# Side-chain substitutions in a minibinder against a plasmid stabilization protein

The binder covered a surface made of a strand and two helices on its target, a plasmid stabilization protein from Streptomycetaceae. Nonpolar side chains lay in the middle of this patch, with acidic and basic ones around them. All structures and binding effects described here came from a model, and experiments might show something different.

Target sequence: MRYAIVWDEVAIDTAARFLKDDHDGLRQVMDAVDLLADNPRPDGTFEYGSPDLRRMHVGRHRVMYEITDNVLTIVVIHLGRLS

Starting binder, 63 residues: MEYYELDEEVFKSMSPEMRERFLKFLSKLGPNKRRIVIKIYRGLREFSGMSEEEIFKALEEFF

Co-folded model of the target and the binder:
Amino acid sequence: MRYAIVWDEVAIDTAARFLKDDHDGLRQVMDAVDLLADNPRPDGTFEYGSPDLRRMHVGRHRVMYEITDNVLTIVVIHLGRLS
Amino acid sequence: MEYYELDEEVFKSMSPEMRERFLKFLSKLGPNKRRIVIKIYRGLREFSGMSEEEIFKALEEFF
Repeated sequence: MRYAIVWDEVAIDTAARFLKDDHDGLRQVMDAVDLLADNPRPDGTFEYGSPDLRRMHVGRHRVMYEITDNVLTIVVIHLGRLS
Repeated sequence: MEYYELDEEVFKSMSPEMRERFLKFLSKLGPNKRRIVIKIYRGLREFSGMSEEEIFKALEEFF
């Protein structure tokens, strides 16, 4: 099954900032997020109290996202970066 | 999904020349990327101080 990817406004603001000043990091994040559409729970991701609220590490970046299987949707909630 | 349904205000705010260019660019993307590209454009236009041309150039280079 293929999931729709929806981005929360906070995550969009962070992605827009990376487009200005961290192209490589944003590309790694976008590539990893695209793969979630076909595999929402990949190995190496972390759960926050349920299998549906997860954190994915992408290089020095972190992606927090939520899965809703009954409507085949992933919400990207937050992007972060370790310095 | 029709691109205008995603964010009609973004498309109305563009010059006609840039709107045509942007629509052609969006047609090459998958639906998930179209959604985020439109929202990133809006965010950059509203909060970054970049011109319409600068934003579009950055999006075309990245996506």

The binder met this surface mainly through its third and fourth helices. Every substitution was made in the binder, and each mutant was compared with the parent sequence, meaning the best design up to that point.

1. Ile40Val + Leu44Tyr + Phe62Ser altered both contact helices. Ile40 had touched target Ala16, Leu44 had touched target Ala16 and Lys20, and Phe62 had rested against target Leu19, Leu26, Arg27 and Met30. Predicted affinity decreased, and the mutant was dropped. The model could not place it reliably. Trading a broad aromatic ring for a small polar group was a plausible cause, though the other substitutions may have contributed.

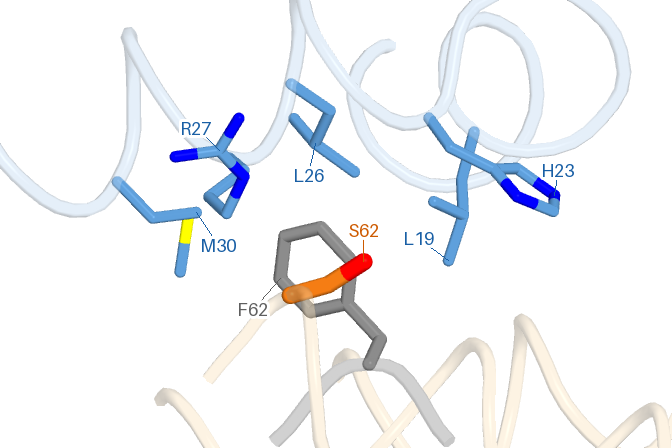
Phe62Ser beside target Leu19, Leu26, Arg27 and Met30, with the old side chain gray, the new one orange and target residues blue. Dashes in these pictures mark polar contacts in a single prediction; some don't hold up in repeat predictions, and the text doesn't count them.

2. In Lys33Arg + Leu59Ile + Phe62Asp, the affected contacts were the salt bridge from Lys33 to target Asp34 and the packing of Leu59 and Phe62 around target Leu19. This mutant was predicted to bind worse and was set aside. Its bound position was uncertain, but a carboxylate would probably be costly to bury against leucine and methionine.

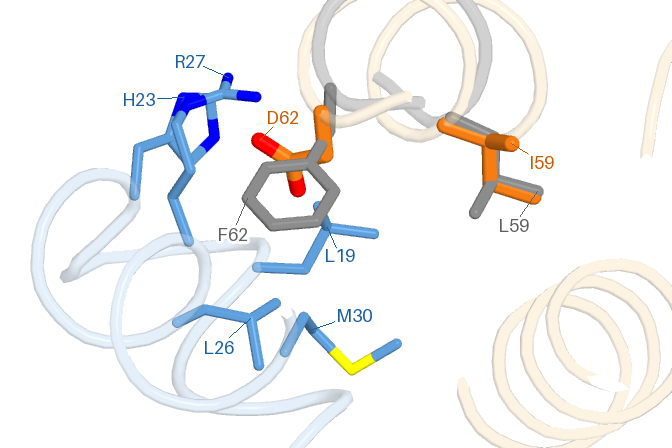
Phe62Asp and Leu59Ile, laid onto the earlier design's pose, near target Leu19, Leu26 and Met30.

3. Ala58Leu enlarged a small side chain in the fourth helix that touched target Leu19. Predicted affinity was essentially unchanged, so the parent sequence kept its alanine. No dependable complex emerged to show what the leucine did.

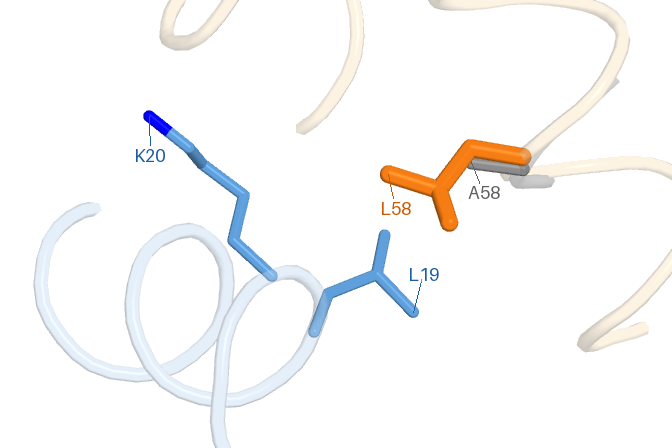
Ala58Leu with target Leu19 and Lys20.

4. Ile40Met replaced a branched side chain lying against target Ala16 with a longer, more flexible one. Predicted affinity increased greatly, and this mutant became the parent sequence. Met40 reached target Ala15 as well as Ala16, probably because an unbranched chain could settle into the room left by these small residues. Elsewhere, binder Lys33 met target Met30, Arg35 hydrogen-bonded to the backbone of target Trp7, and Lys39 formed a salt bridge with target Glu9, while Asn32 lost its packing against target Ala4 and Ile5. Together these changes suggested that the third helix had settled differently.

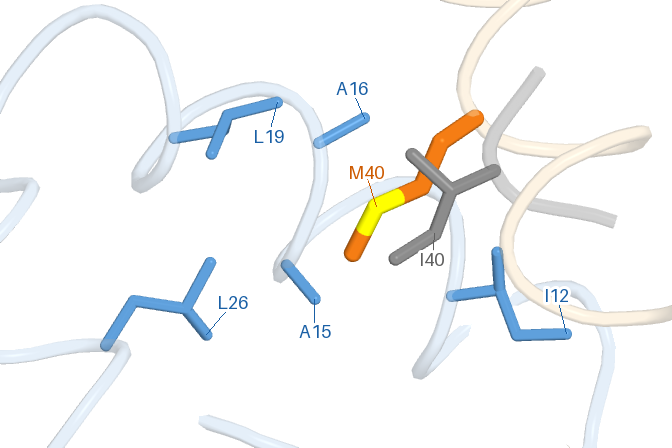
Ile40Met among target Ile12, Ala15, Ala16 and Leu19.

5. Gly43Val added a side chain at a third-helix position that had no lasting target contact. The substitution was predicted to be harmful and was not kept. Val43 touched target Asp13 and Ala16, but binder Phe47 lost its contact with that alanine. In this background, the new packing may not have made up for what it displaced.

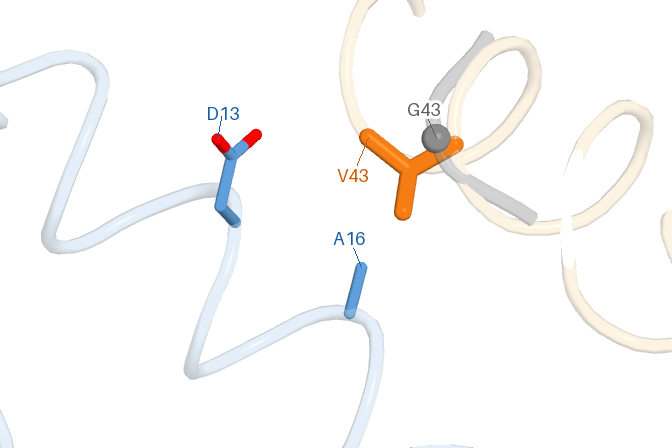
Gly43Val next to target Asp13 and Ala16.

6. Lys39Arg + Leu44Val + Leu59Glu came next. Lys39 had paired with target Glu9 and leaned on target Ile12, while Leu44 and Leu59 had touched target Ala16 and Leu19, respectively. Predicted affinity was much lower, and the parent sequence stood. No trustworthy pose was available, but a charge beside target Leu19 and a shorter side chain at binder position 44 could both have weakened nonpolar packing.

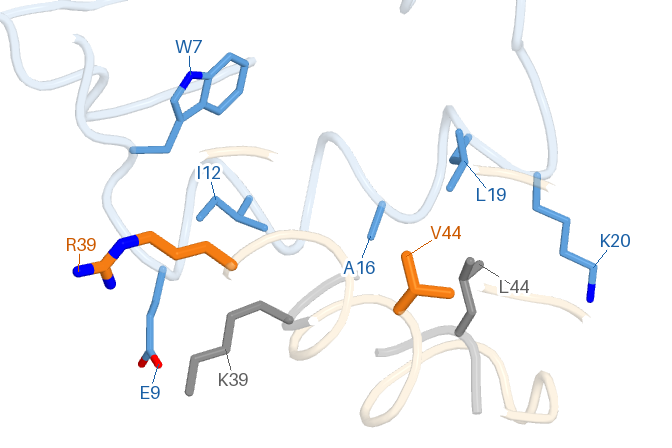
Lys39Arg and Leu44Val with target Glu9, Ile12, Ala16 and Lys20.

7. Asn32Phe + Arg35Val + Phe62Tyr replaced the residues that hydrogen-bonded to the target backbone at Ile5 and Trp7, and added a hydroxyl to the ring lying against target Leu19, His23, Leu26, Arg27 and Met30. By the model, this mutant was far less likely to bind, and it was discarded. Its placement was unresolved. Nonpolar side chains cannot hydrogen-bond to a strand, which may explain part of the loss, and the hydroxyl may also have fitted poorly.

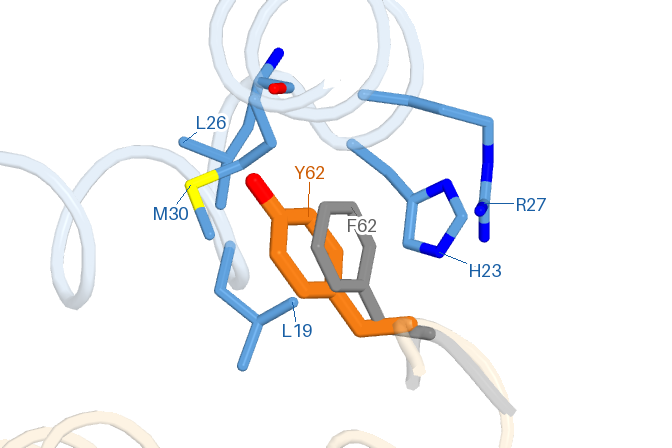
Phe62Tyr, laid onto the earlier design's pose, with target Leu19, His23, Leu26, Arg27 and Met30.

8. Leu6Arg put a charge in the binder's first helix, where the leucine had made no regular contact with the target. Predicted affinity decreased, and the parent sequence was retained. Arg6 also stayed clear of the target, yet binder Ile36 lost touch with target Ile12, as did Phe47 with target Ala16. The contacts did not reveal how this distant change acted.

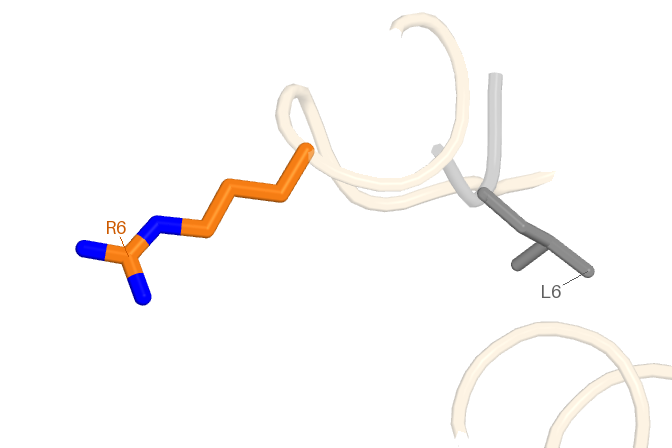
Leu6Arg, with the old binder laid onto the new pose and no target residue close enough to draw.

9. Lys24Glu + Met40Phe + Ala58Glu changed a lysine with no stable target contact, the methionine over target Ala15 and Ala16, and an alanine that only grazed target Leu19. The mutant was predicted to bind far worse and went no further. The model settled on no clear complex. A rigid ring may have been too bulky where methionine fitted, although either new glutamate could also have been responsible.

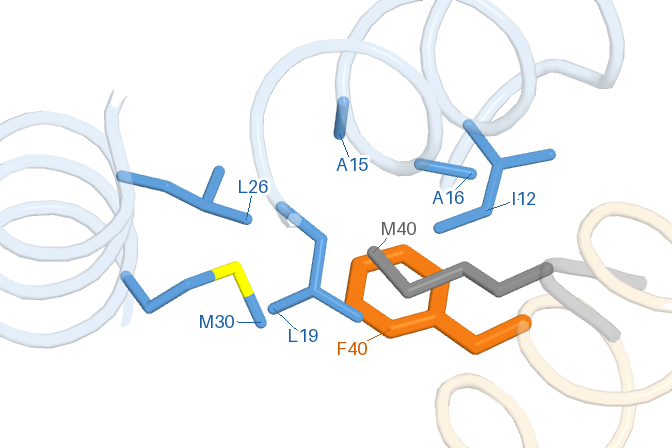
Met40Phe among target Ile12, Ala15, Ala16 and Leu19.

10. Leu59Tyr introduced an aromatic ring where leucine had rested against target Leu19. Predicted affinity decreased sharply, so leucine stayed. Tyr59 still touched the same residue, but binder Asn32, Lys33 and Phe47 lost their contacts with target Ile5, Met30 and Ala16, respectively. The larger side chain may have preserved its local contact while disturbing the fit elsewhere.

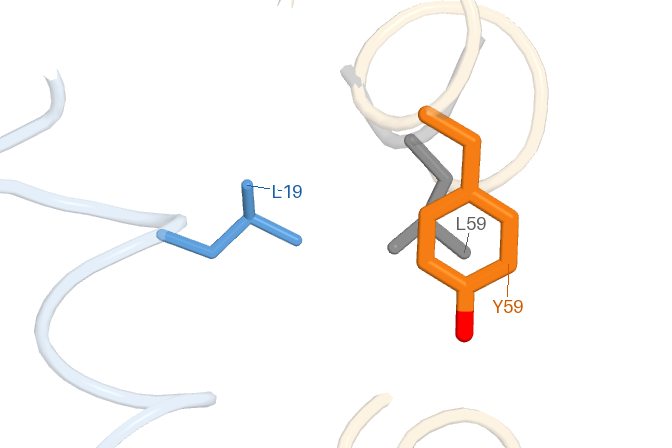
Leu59Tyr beside target Leu19.

11. Lys33Gly + Ile36Leu + Phe47Tyr lay entirely in the third helix. Lys33 had engaged target Met30 and Asp34, Ile36 had covered target Trp7 and Ile12, and Phe47 had touched target Ala16 and Arg17. The combination was predicted to be very harmful and was rejected. It could not be positioned with confidence. Glycine cannot make the lysine's salt bridge and tends to loosen helices, making it a reasonable but unproven suspect.

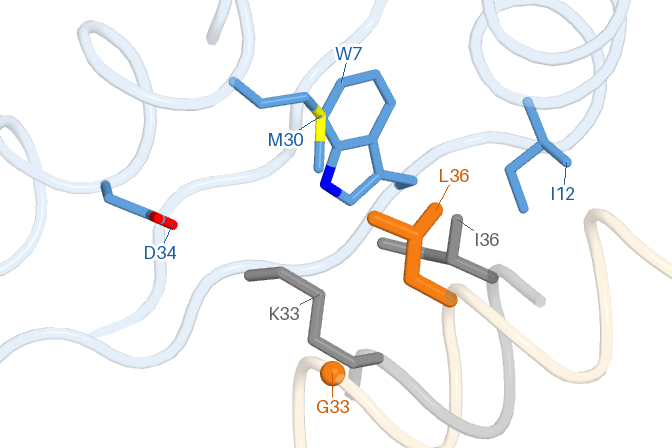
Ile36Leu and Lys33Gly with target Trp7, Ile12, Met30 and Asp34.

12. Lys39Arg, now on its own, kept the positive charge facing target Glu9 and Ile12. It was predicted to be harmless but brought no clear gain, and the parent sequence was unchanged. Arg39 held on to both partners and added a salt bridge to target Asp13, while binder Lys33 slipped off target Met30. These effects may have cancelled, and exposed salt bridges often contribute little because water competes for them.

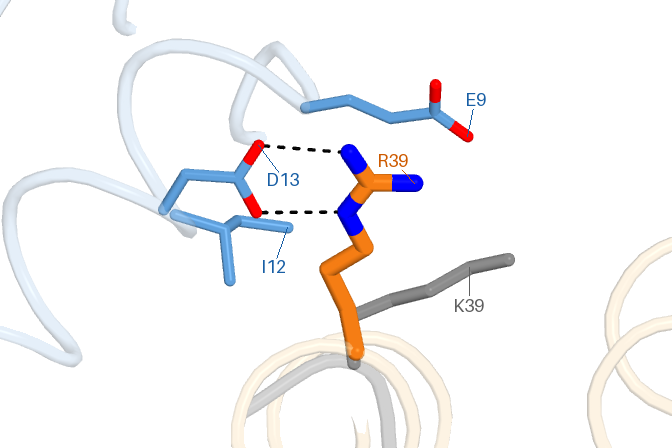
Lys39Arg with target Glu9, Ile12 and Asp13.

13. Before Arg35Ile + Arg42Lys + Phe63Ile, Arg35 had bonded to the backbone of target Trp7, Arg42 had paired with target Glu9, and the terminal Phe63 had touched target Met30. Predicted affinity was far lower for the mutant, which was abandoned. Its binding geometry remained unclear. As in mutant 7, a nonpolar residue at binder position 35 accompanied a large loss, hinting that the hydrogen bond mattered, but neither mutant isolated it.

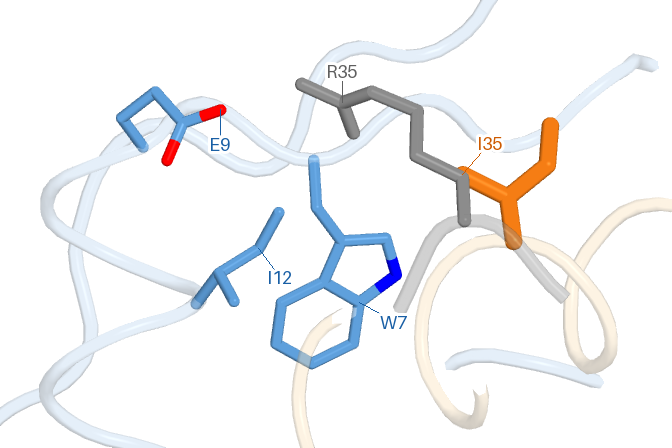
Arg35Ile near target Trp7, Glu9 and Ile12.

14. Asn32Glu + Lys39Arg + Gly43Val changed the asparagine bonded to the backbone of target Ile5, the lysine at target Glu9 and Ile12, and a glycine without a regular partner. Predicted affinity was higher, and all three substitutions entered the parent sequence. Glu32 lay against target Val6 and hydrogen-bonded to the backbone of target Trp7. Arg39 bridged target Glu9 and Asp13, and Val43 touched target Asp13 and Ala16. Binder Lys33 left target Met30, and Phe47 left target Ala16 and Arg17. Since Lys39Arg alone had been neutral and Gly43Val unfavorable, the gain may have come from the new strand contact or from cooperation among the three.

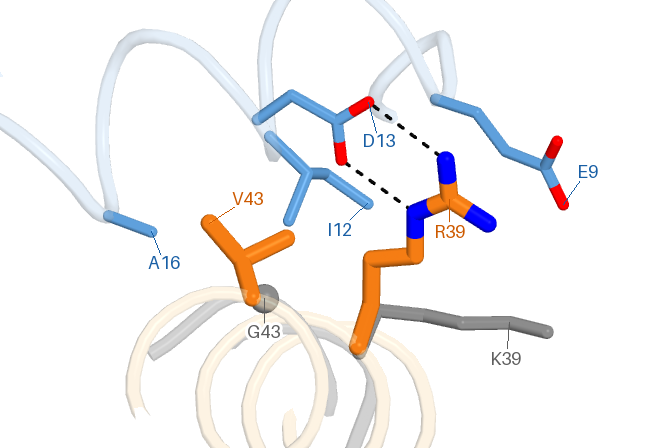
Lys39Arg and Gly43Val with target Glu9, Ile12, Asp13 and Ala16.

15. Glu32Tyr + Arg39Thr + Phe62His replaced the glutamate at target Val6 and Trp7, the arginine between target Glu9 and Asp13, and the ring over the patch around target Leu26. The mutant was predicted to bind much worse and was not carried forward. No reliable arrangement was found. Threonine could not supply the salt bridges, and the smaller, more polar histidine probably suited the nonpolar patch less well.

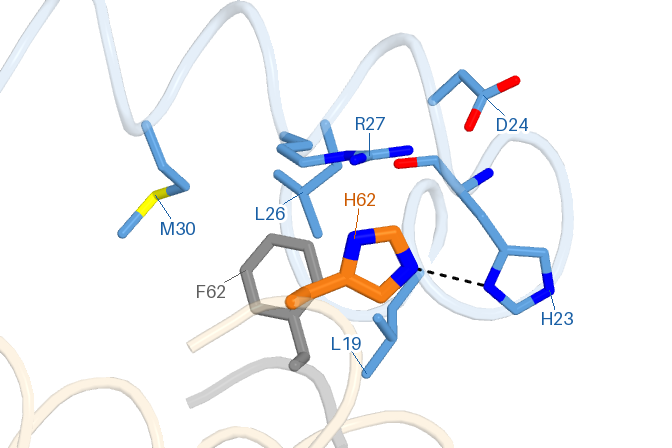
Phe62His with target Leu19, His23, Leu26, Arg27 and Met30.

16. In Leu6Arg + Ser48Glu + Ala58Leu, Leu6 had lacked a target partner, Ser48 had made a backbone hydrogen bond with target Lys20, and Ala58 had just brushed target Leu19. Predicted affinity increased, and all three were kept. Glu48 formed salt bridges with target Arg17 and Lys20, Leu58 nestled against target Leu19, and binder Glu61 gained a backbone hydrogen bond with target Arg27. Arg6 still had no lasting contact. Charge pairing by Glu48 was an attractive explanation, since neither companion had helped alone, but those tests used earlier parent sequences and Ser48Glu was never tried by itself.

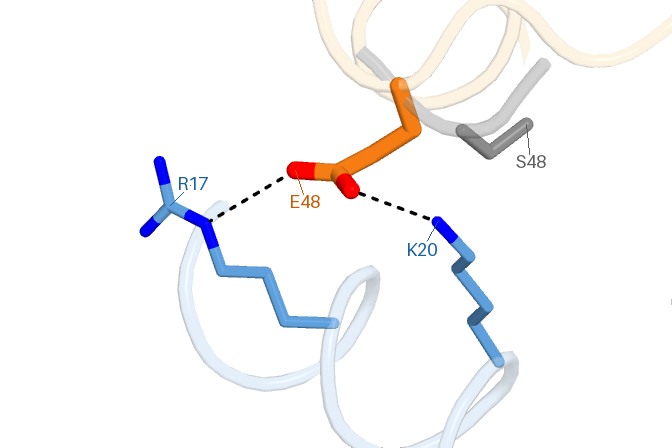
Ser48Glu beside target Arg17 and Lys20.

Mutant 16 was the best design overall, with far higher predicted affinity than the starting binder. It carried Leu6Arg + Asn32Glu + Lys39Arg + Ile40Met + Gly43Val + Ser48Glu + Ala58Leu.

Final sequence: MEYYERDEEVFKSMSPEMRERFLKFLSKLGPEKRRIVIRMYRVLREFEGMSEEEIFKLLEEFF

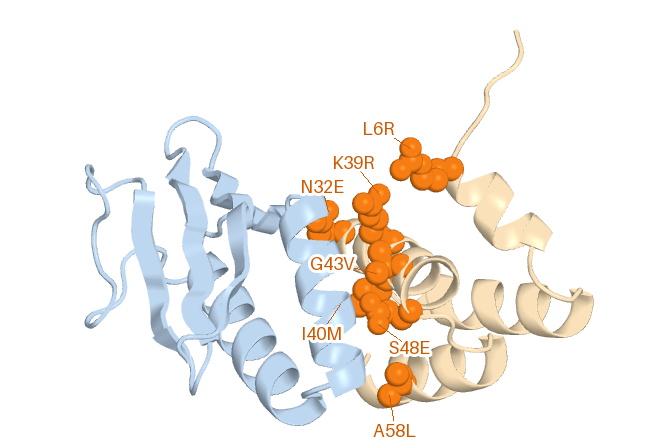
The whole final complex, with the target pale blue, the binder pale orange and side chains that differ from the start as orange spheres.

For this target, the predictions favored a closely fitted nonpolar center. The clearest preference was for flexible methionine at binder position 40, over target Ala15 and Ala16. Around it, Ile36 covered target Trp7 and Ile12, Leu44 met target Ala16, leucines at 58 and 59 met target Leu19, and phenylalanines at 62 and 63 covered the region around target Met30.

At the rim, the favored design matched charges, with Lys33 facing target Asp34, Arg39 facing target Glu9 and Asp13, and Glu48 facing target Arg17 and Lys20. Polar residues at binder positions 32 and 35 hydrogen-bonded to the target strand.

The predictions argued directly against tyrosine at binder position 59. Less certainly, because the evidence came from combined substitutions, they disfavored polar replacements for Phe62, nonpolar ones for Arg35, phenylalanine at 40 and glutamate at 58 or 59. Binder Val43 and Arg6 were each unfavorable alone, so the predictions supported them only in the combinations in which they were kept.